User: The target is lipid A 3-O-deacylase from Alphaproteobacteria.

Target sequence: MKHANFLRRWAHGGAAAALAAALGGHAQAQELRVGVGYSPHEPEVGSSVIVEYLFPPASALKAIGAPRPFVSTQLSLDGYTNYAQGGLIWRFERQKTYLDLGAGVAVHDGSLYLPRPEAGVSHEENLRRRAARDEYIEFDKRWVFHATFAVGYRLNERWAVELEGQHWSNGQFSSDTHDGADSLGLRAAYRF

Starting minibinder sequence: RRREIEDIYYDVKRAGKPSYYWRELLDELEVMLDQDLTEEQLQIFLVYARRKLKAVERNEIFRLGFKAVVVIVVGGYVYFYYIAPGAL

Structure prediction before any mutation:
Amino acid sequence: MKHANFLRRWAHGGAAAALAAALGGHAQAQELRVGVGYSPHEPEVGSSVIVEYLFPPASALKAIGAPRPFVSTQLSLDGYTNYAQGGLIWRFERQKTYLDLGAGVAVHDGSLYLPRPEAGVSHEENLRRRAARDEYIEFDKRWVFHATFAVGYRLNERWAVELEGQHWSNGQFSSDTHDGADSLGLRAAYRF
Amino acid sequence: RRREIEDIYYDVKRAGKPSYYWRELLDELEVMLDQDLTEEQLQIFLVYARRKLKAVERNEIFRLGFKAVVVIVVGGYVYFYYIAPGAL
């Protein structure tokens, strides 16, 4: 019985999406992008879910190419670091393809400190420290720089498929920081 | 065995200016070499060290590959969009 109200909300969601699409034809296309990513190198080798909201081009930023603001999150499926980011994306379109290049700032829930092996520490504790440092990423701040790219192919006026990449790092501000994290994945993009 | 671990250490040291992971591996090998370990513990660490060396090498290849993909994708679009727009 309660599930019948869920199905009715689904029907209203479809109508809202159709109305947003009609209005979006004049105001600027917005996009919801959902996908899966894979981090192929240690630490934190694993899979994740990507959700991104891409705003219309910002006319207030026309002097730098009217980039599209975005907010997104990347959620680990393996209990590793989760990220939430926002920034700007510059889109270059040609026929049915496009290239997105973006940069911004992310916050994460990962480790800020992992103990290093030390000569004055027992062998067993140093093994535990090595294992943790092999598996988990260490960032020195709760925020990191974020960079992203995507290459998309538009299937129709509303749907596109994307190959995408993500990068998170502290940059070169500290010699003790991790080289950063990378993810490569596939997304479906819905223009509405 | 200790000598085999020392061989790995000097191979890593000769790799030159390392990324963070190469430096971390070098530090781990130095810590291990300063410890007075049993033959069983040395054998366990030798297995770990060989596996770690391969993992660091593999990770560097993936990091370089990721950067290469970005450069090729961005460079290709800039070239076909601004330098030779009629090439396609």
């Amino acid at each position: 019985m309660k599930h019948a109200n869920f199905l009715r909300r689904w029907a209203h969601g479809g109508a809202a999406a159709a109305l947003a699409a009609a209005l979006g034809g004049h105001a600027q296309a917005q996009e919801l992008r959902v996908g899966v990513g894979y981090s192929p190198h240690e630490p934190e080798v694993g899979s994740s879910v990507i959700v991104e909201y891409l705003f219309p081009p910002a006319s207030a930023l026309k002097a730098i190419g009217a980039p599209r603001p975005f907010v997104s999150t990347q959620l680990s499926l393996d209990g590793y670091t989760n990220y939430a980011q926002g920034g700007l994306i510059w889109r270059f379109e040609r026929q049915k393809t496009y290239l997105d290049l973006g940069a911004g700032v992310a916050v994460h829930d990962g480790s800020l400190y992992l103990p290093r092996p030390e000569a004055g520490v027992s062998h067993e504790e140093n093994l535990r420290r090595r294992a943790a440092r092999d598996e988990y990423i260490e960032f020195d701040k709760r925020w990191v720089f974020h960079a992203t790219f995507a290459v998309g192919y538009r299937l129709n006026e509303r749907w596109a498929v994307e190959l995408e990449g993500q990068h998170w790092s502290n940059g070169q501000f500290s010699s003790d920081t991790h080289d950063g994290a990378d993810s490569l994945g596939l997304r479906a993009a819905y223009r509405f | 065995r200790r000598r085999e671990i020392e061989d790995i250490y000097y191979d890593v040291k000769r790799a030159g200016k390392p990324s963070y992971y190469w430096r971390e591996l070098l530090d781990e090998l130095e810590v291990m070499l300063d410890q007075d370990l049993t033959e069983e513990q040395l054998q366990i660490f030798l297995v770990y060290a060989r596996r770690k060396l391969k993992a660091v090498e593999r990770n560097e290849i993936f990091r370089l590959g990721f950067k290469a993909v970005v450069v090729i994708v961005v460079g290709g679009y800039v070239y076909f969009y601004y330098i030779a727009p009629g090439a396609l």

All structures and binding effects here are computed, not measured. How would binding shift if the binder took on V to R at position 73?

Reply: It would probably weaken sharply. In the parent, the best design so far, V73 rests against the target's L99 and V151, whereas the variant has no reliable pose. These hydrophobic strand residues likely make a poor home for a long, charged side chain.

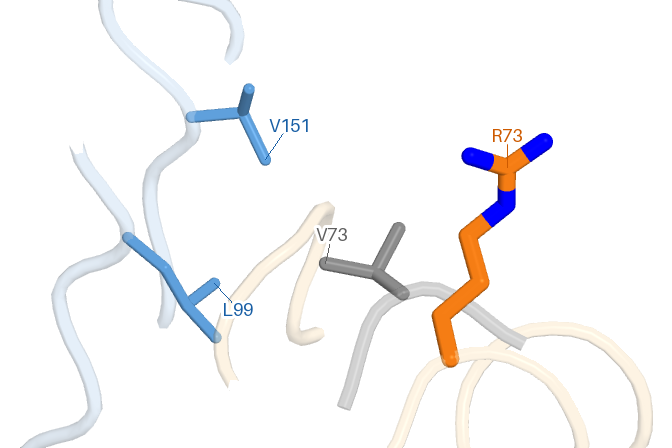
V to R at position 73, overlaid on the parent's pose near L99 and V151, with the old side chain gray, the new one orange and target residues blue. The close-ups each come from a single predicted structure, whose polar contacts are dashed; the discussion ignores those that don't recur across predictions.

User: Is it true that F to D at position 66 would leave binding unaffected?

Reply: No, predicted binding drops. The parent's F66 lies against the target's F149 and D182, while the variant's placement is uncertain. Aspartate would remove the aromatic packing and could repel D182.

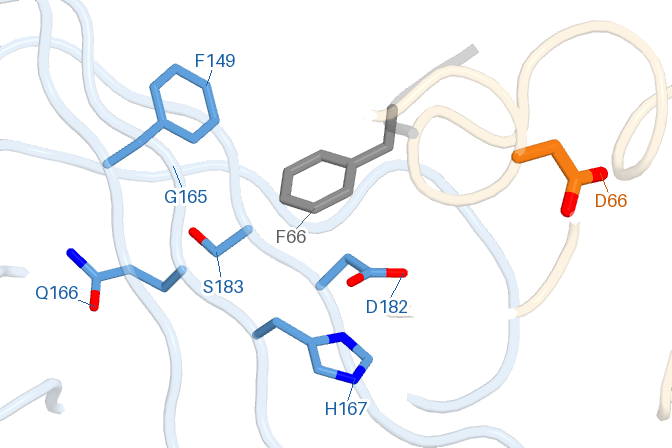
F to D at position 66, overlaid on the parent's pose near target residues including F149 and D182.

User: Would you expect Y to R at position 20 to destabilise the complex?

Reply: Yes, the complex is likely much less stable. The binder's Y20 hydrogen-bonds to the target's R133 and nestles against loop residues D176, T177 and H178. The variant cannot be placed with confidence, but losing the ring and bringing a positive charge near R133 may both hurt.

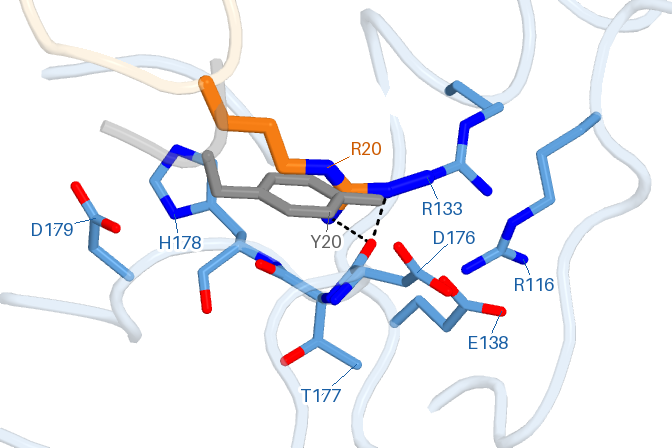
Y to R at position 20, with target residues including R133, D176, T177 and H178.

User: Will the target be bound less tightly after K to Q at position 52?

Reply: Yes, less tightly, according to the prediction. The binder's K52 forms a salt bridge with the target's D134. The new contacts are uncertain, but neutral glutamine cannot supply that charge pairing.

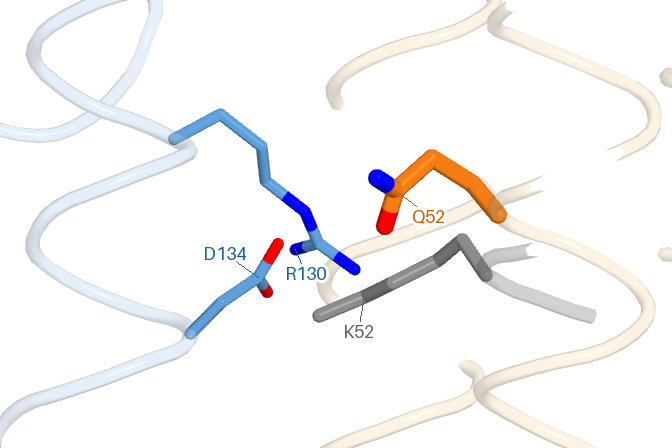
K to Q at position 52, beside the target's R130 and D134.

User: How would binding shift with K to I at position 52 instead?

Reply: It would likely weaken a great deal, and no dependable pose emerges. Isoleucine also forfeits the salt bridge and, unlike glutamine, offers the target's D134 no polar group, which may add to the cost.

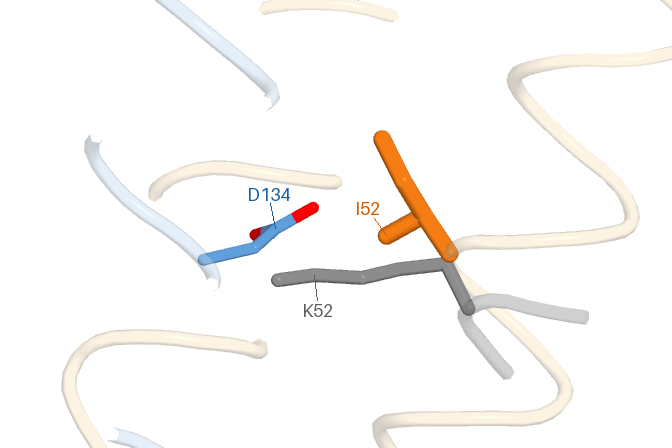
K to I at position 52, beside the target's D134.

User: Is it true that K to Y at position 52 would make no difference?

Reply: No, binding is expected to fall. Tyrosine can donate a hydrogen bond, though its placement here is unresolved. All three replacements remove the positive charge facing the target's D134, which suggests that the charge is what matters.

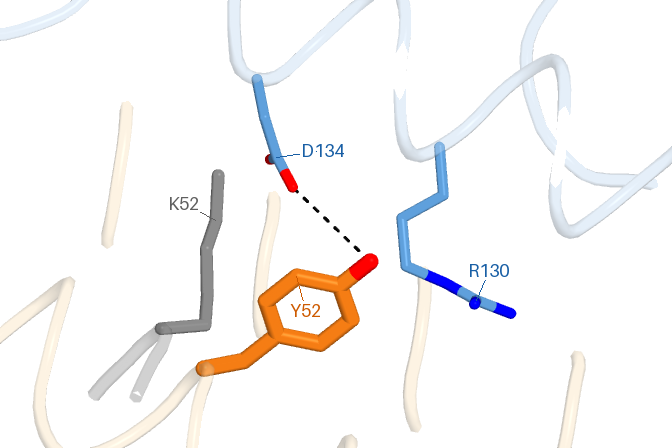
K to Y at position 52, with the target's R130 and D134.

User: Would you expect E to R at position 28 to destabilise the complex?

Reply: Yes, probably severely. The binder's E28 lies against the target's R130, but also near the like-charged D134. Reversing the charge might ease that repulsion, yet it plausibly creates a worse one with R130. The variant's pose is too uncertain to confirm this.

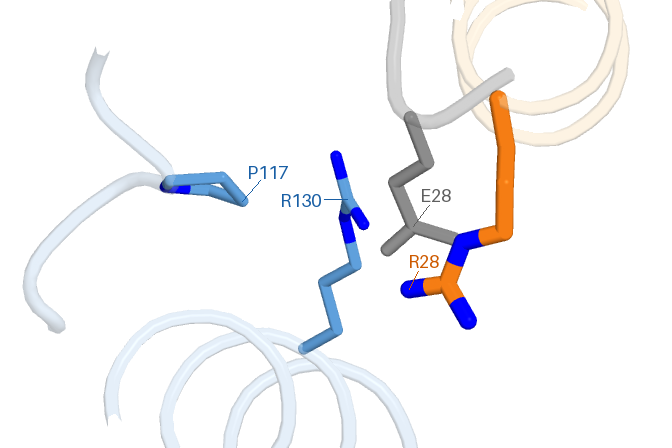
E to R at position 28, near the target's P117 and R130.

User: Will the target be bound less tightly after Q to L at position 41?

Reply: Yes, the modelled binding is looser. The parent's Q41 leans on the target's H123, and there is no trustworthy picture of leucine's contacts. A polar amide may suit this histidine better than a hydrocarbon does.

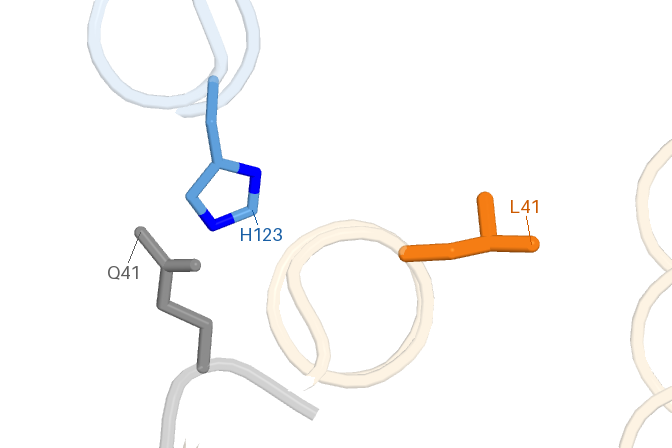
Q to L at position 41, overlaid on the parent's pose beside the target's H123.

User: How would binding shift if the binder took on Y to R at position 48?

Reply: It would likely weaken. The binder's Y48 both packs against the target's R130 and hydrogen-bonds to D134. The variant has no settled pose. Arginine could in principle pair with D134, but it would trade the ring beside R130 for a like charge.

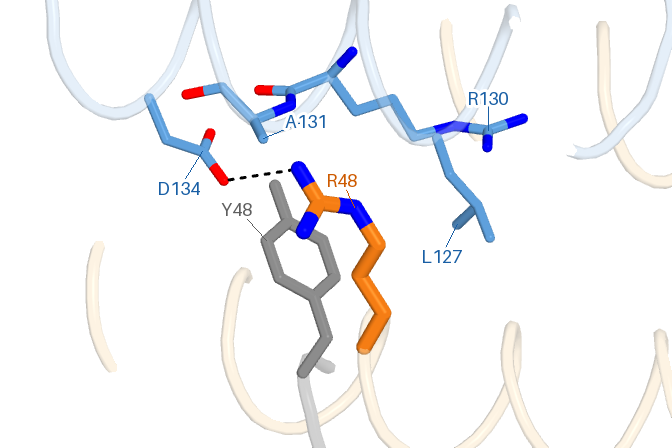
Y to R at position 48, among the target's L127, R130, A131 and D134.

User: Is it true that Y to I at position 77 would leave binding unaffected?

Reply: No, predicted binding drops steeply. The binder's Y77 hydrogen-bonds to the target's T97 and lies across Y98 and L99. Isoleucine's contacts cannot be assigned, but it lacks the hydroxyl and the reach, so being hydrophobic seems insufficient here. The starting design remains the parent.

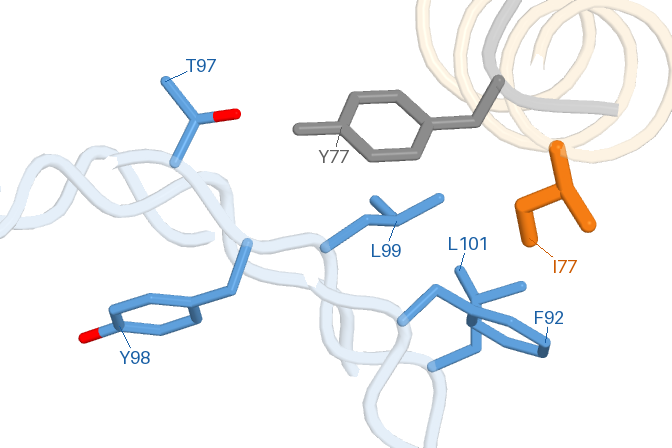
Y to I at position 77, overlaid on the parent's pose near target residues including T97, Y98 and L99.

User: Would you expect E to D at position 28 to destabilise the complex?

Reply: No, the complex is likely stabilised. Like E28, the binder's D28 touches the target's R130, and it adds a hydrogen bond to that residue through its own backbone. The close approach to the target's D134 disappears. The shorter acid seems to keep a negative charge by R130 while avoiding repulsion. This variant becomes the parent.

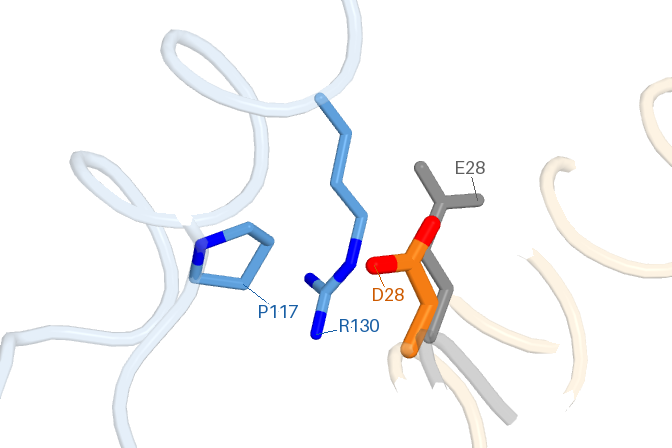
E to D at position 28, near the target's P117 and R130.

User: Will the target be bound less tightly after Y to N at position 81?

Reply: No, it is predicted to be held more tightly. Both residues touch the target's R94 and hydrogen-bond to it through their backbone, so the local contacts do not explain the gain. Elsewhere, the binder's D28 and Y48 gain packing against the target's P117 and D134 respectively, perhaps through a change in seating. N81 is carried forward with D28.

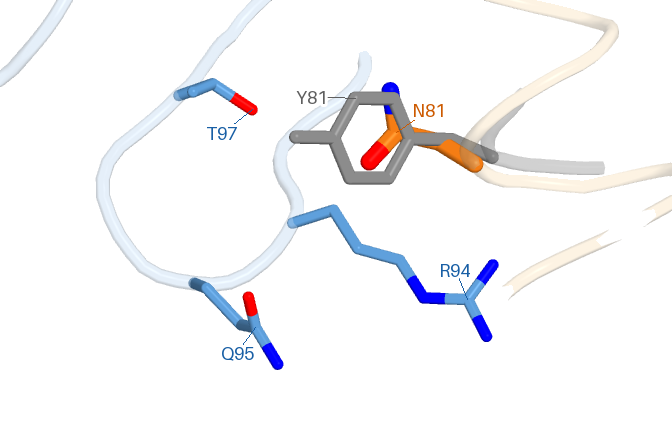
Y to N at position 81, with the target's R94, Q95 and T97.

User: How would binding shift if this parent took on Y to H at position 20?

Reply: It would probably weaken greatly. Here Y20 hydrogen-bonds to the target's R116 and R133 and rests on T177 and H178, whereas histidine meets only D176. The binder's R23 also loses the target's S175, and D28 loses P117, although the binder's R63 gains a salt bridge to D182. Together with the arginine round at this position, this suggests that the site favors tyrosine's large ring and hydroxyl. Y20 stays.

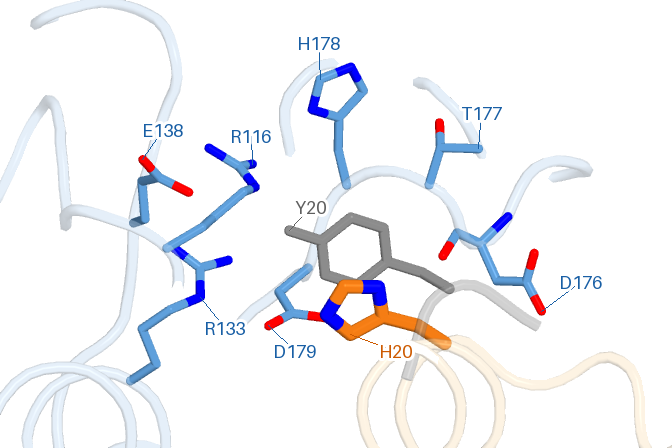
Y to H at position 20, with target residues including R116, R133, D176, T177 and H178.

User: Is it true that F to N at position 45 would leave binding unaffected?

Reply: No, binding is expected to rise. F45 only packs against the target's R130, while N45 hydrogen-bonds to it, and an amide oxygen is a natural partner for arginine. The binder's M32 and I44 also gain contact with the target's R130 and H123 respectively, and the binder's Q35 gains a hydrogen bond to N126. The smaller residue may let the helices settle closer. N45 joins the parent.

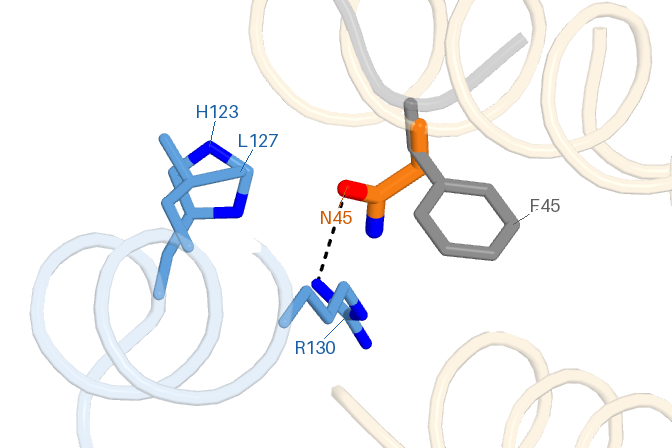
F to N at position 45, beside the target's H123, L127 and R130.

User: Would you expect F to Y at position 62 to destabilise the complex?

Reply: No, stability likely stays about the same. Either ring rests against the target's H41, and the added hydroxyl finds no partner in the prediction. The parent keeps F62.

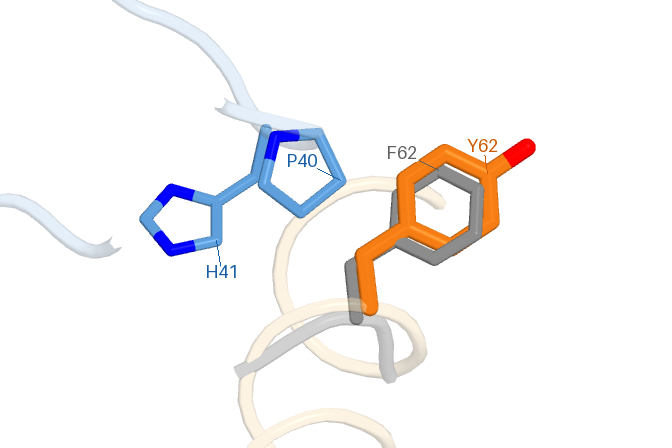
F to Y at position 62, beside the target's P40 and H41.

User: Will the target be bound less tightly after I to V at position 44?

Reply: No, the computed binding is about equally tight. Both side chains reach the target's H123 and L127, so isoleucine's extra carbon appears dispensable. The parent retains I44.

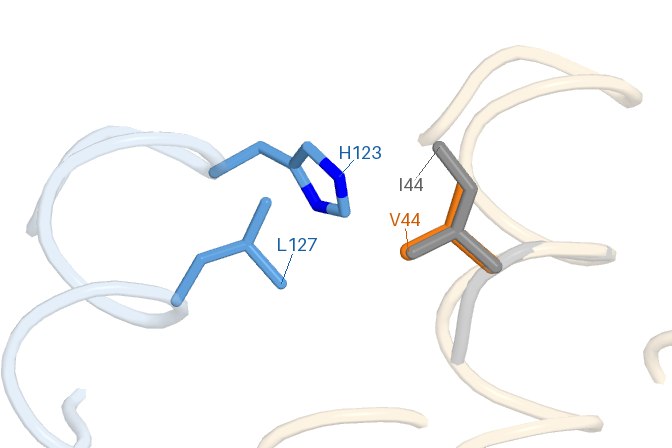
I to V at position 44, next to the target's H123 and L127.

User: Which design comes out best, and what does this target want from a binder?

Reply: The best combines E to D at position 28, F to N at position 45 and Y to N at position 81, and is predicted to bind far better than the start.

Its sequence: RRREIEDIYYDVKRAGKPSYYWRELLDDLEVMLDQDLTEEQLQINLVYARRKLKAVERNEIFRLGFKAVVVIVVGGYVYFNYIAPGAL

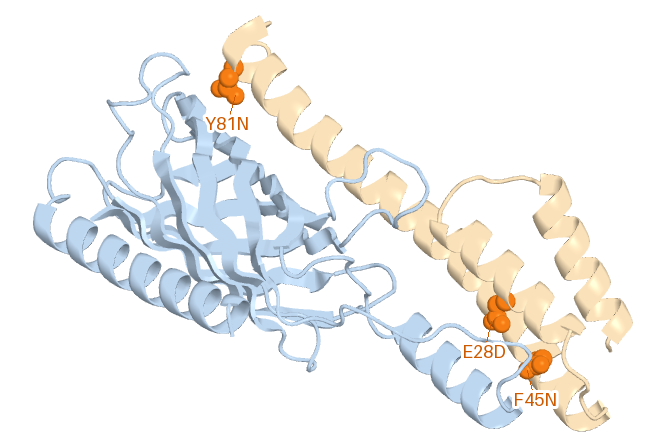
The whole final complex, with the target pale blue, the binder pale orange and the side chains that differ from the start as orange spheres.

Around the target's R130 and D134, the predictions favor carefully matched polar groups on the binder: a short acid at 28, which forms a salt bridge with R130 in the final model, a small amide at 45, tyrosine at 48 and positively charged lysine at 52. They also favor tyrosine at 20, linking the target's R116 and R133 with the loop around T177, and glutamine over leucine at 41, beside H123.

Along the target's strands, they favor an aromatic ring at binder position 66, a small hydrophobic residue at 73 and tyrosine at 77. Asparagine is preferred to tyrosine at 81, for unclear reasons, while 44 and 62 tolerate the conservative replacements tried.

The predictions argue against placing charge at 66 or 73, removing it at 52, giving up the tyrosines at 20, 48 or 77, and putting arginine at 20, 28 or 48, close to the target's own arginines.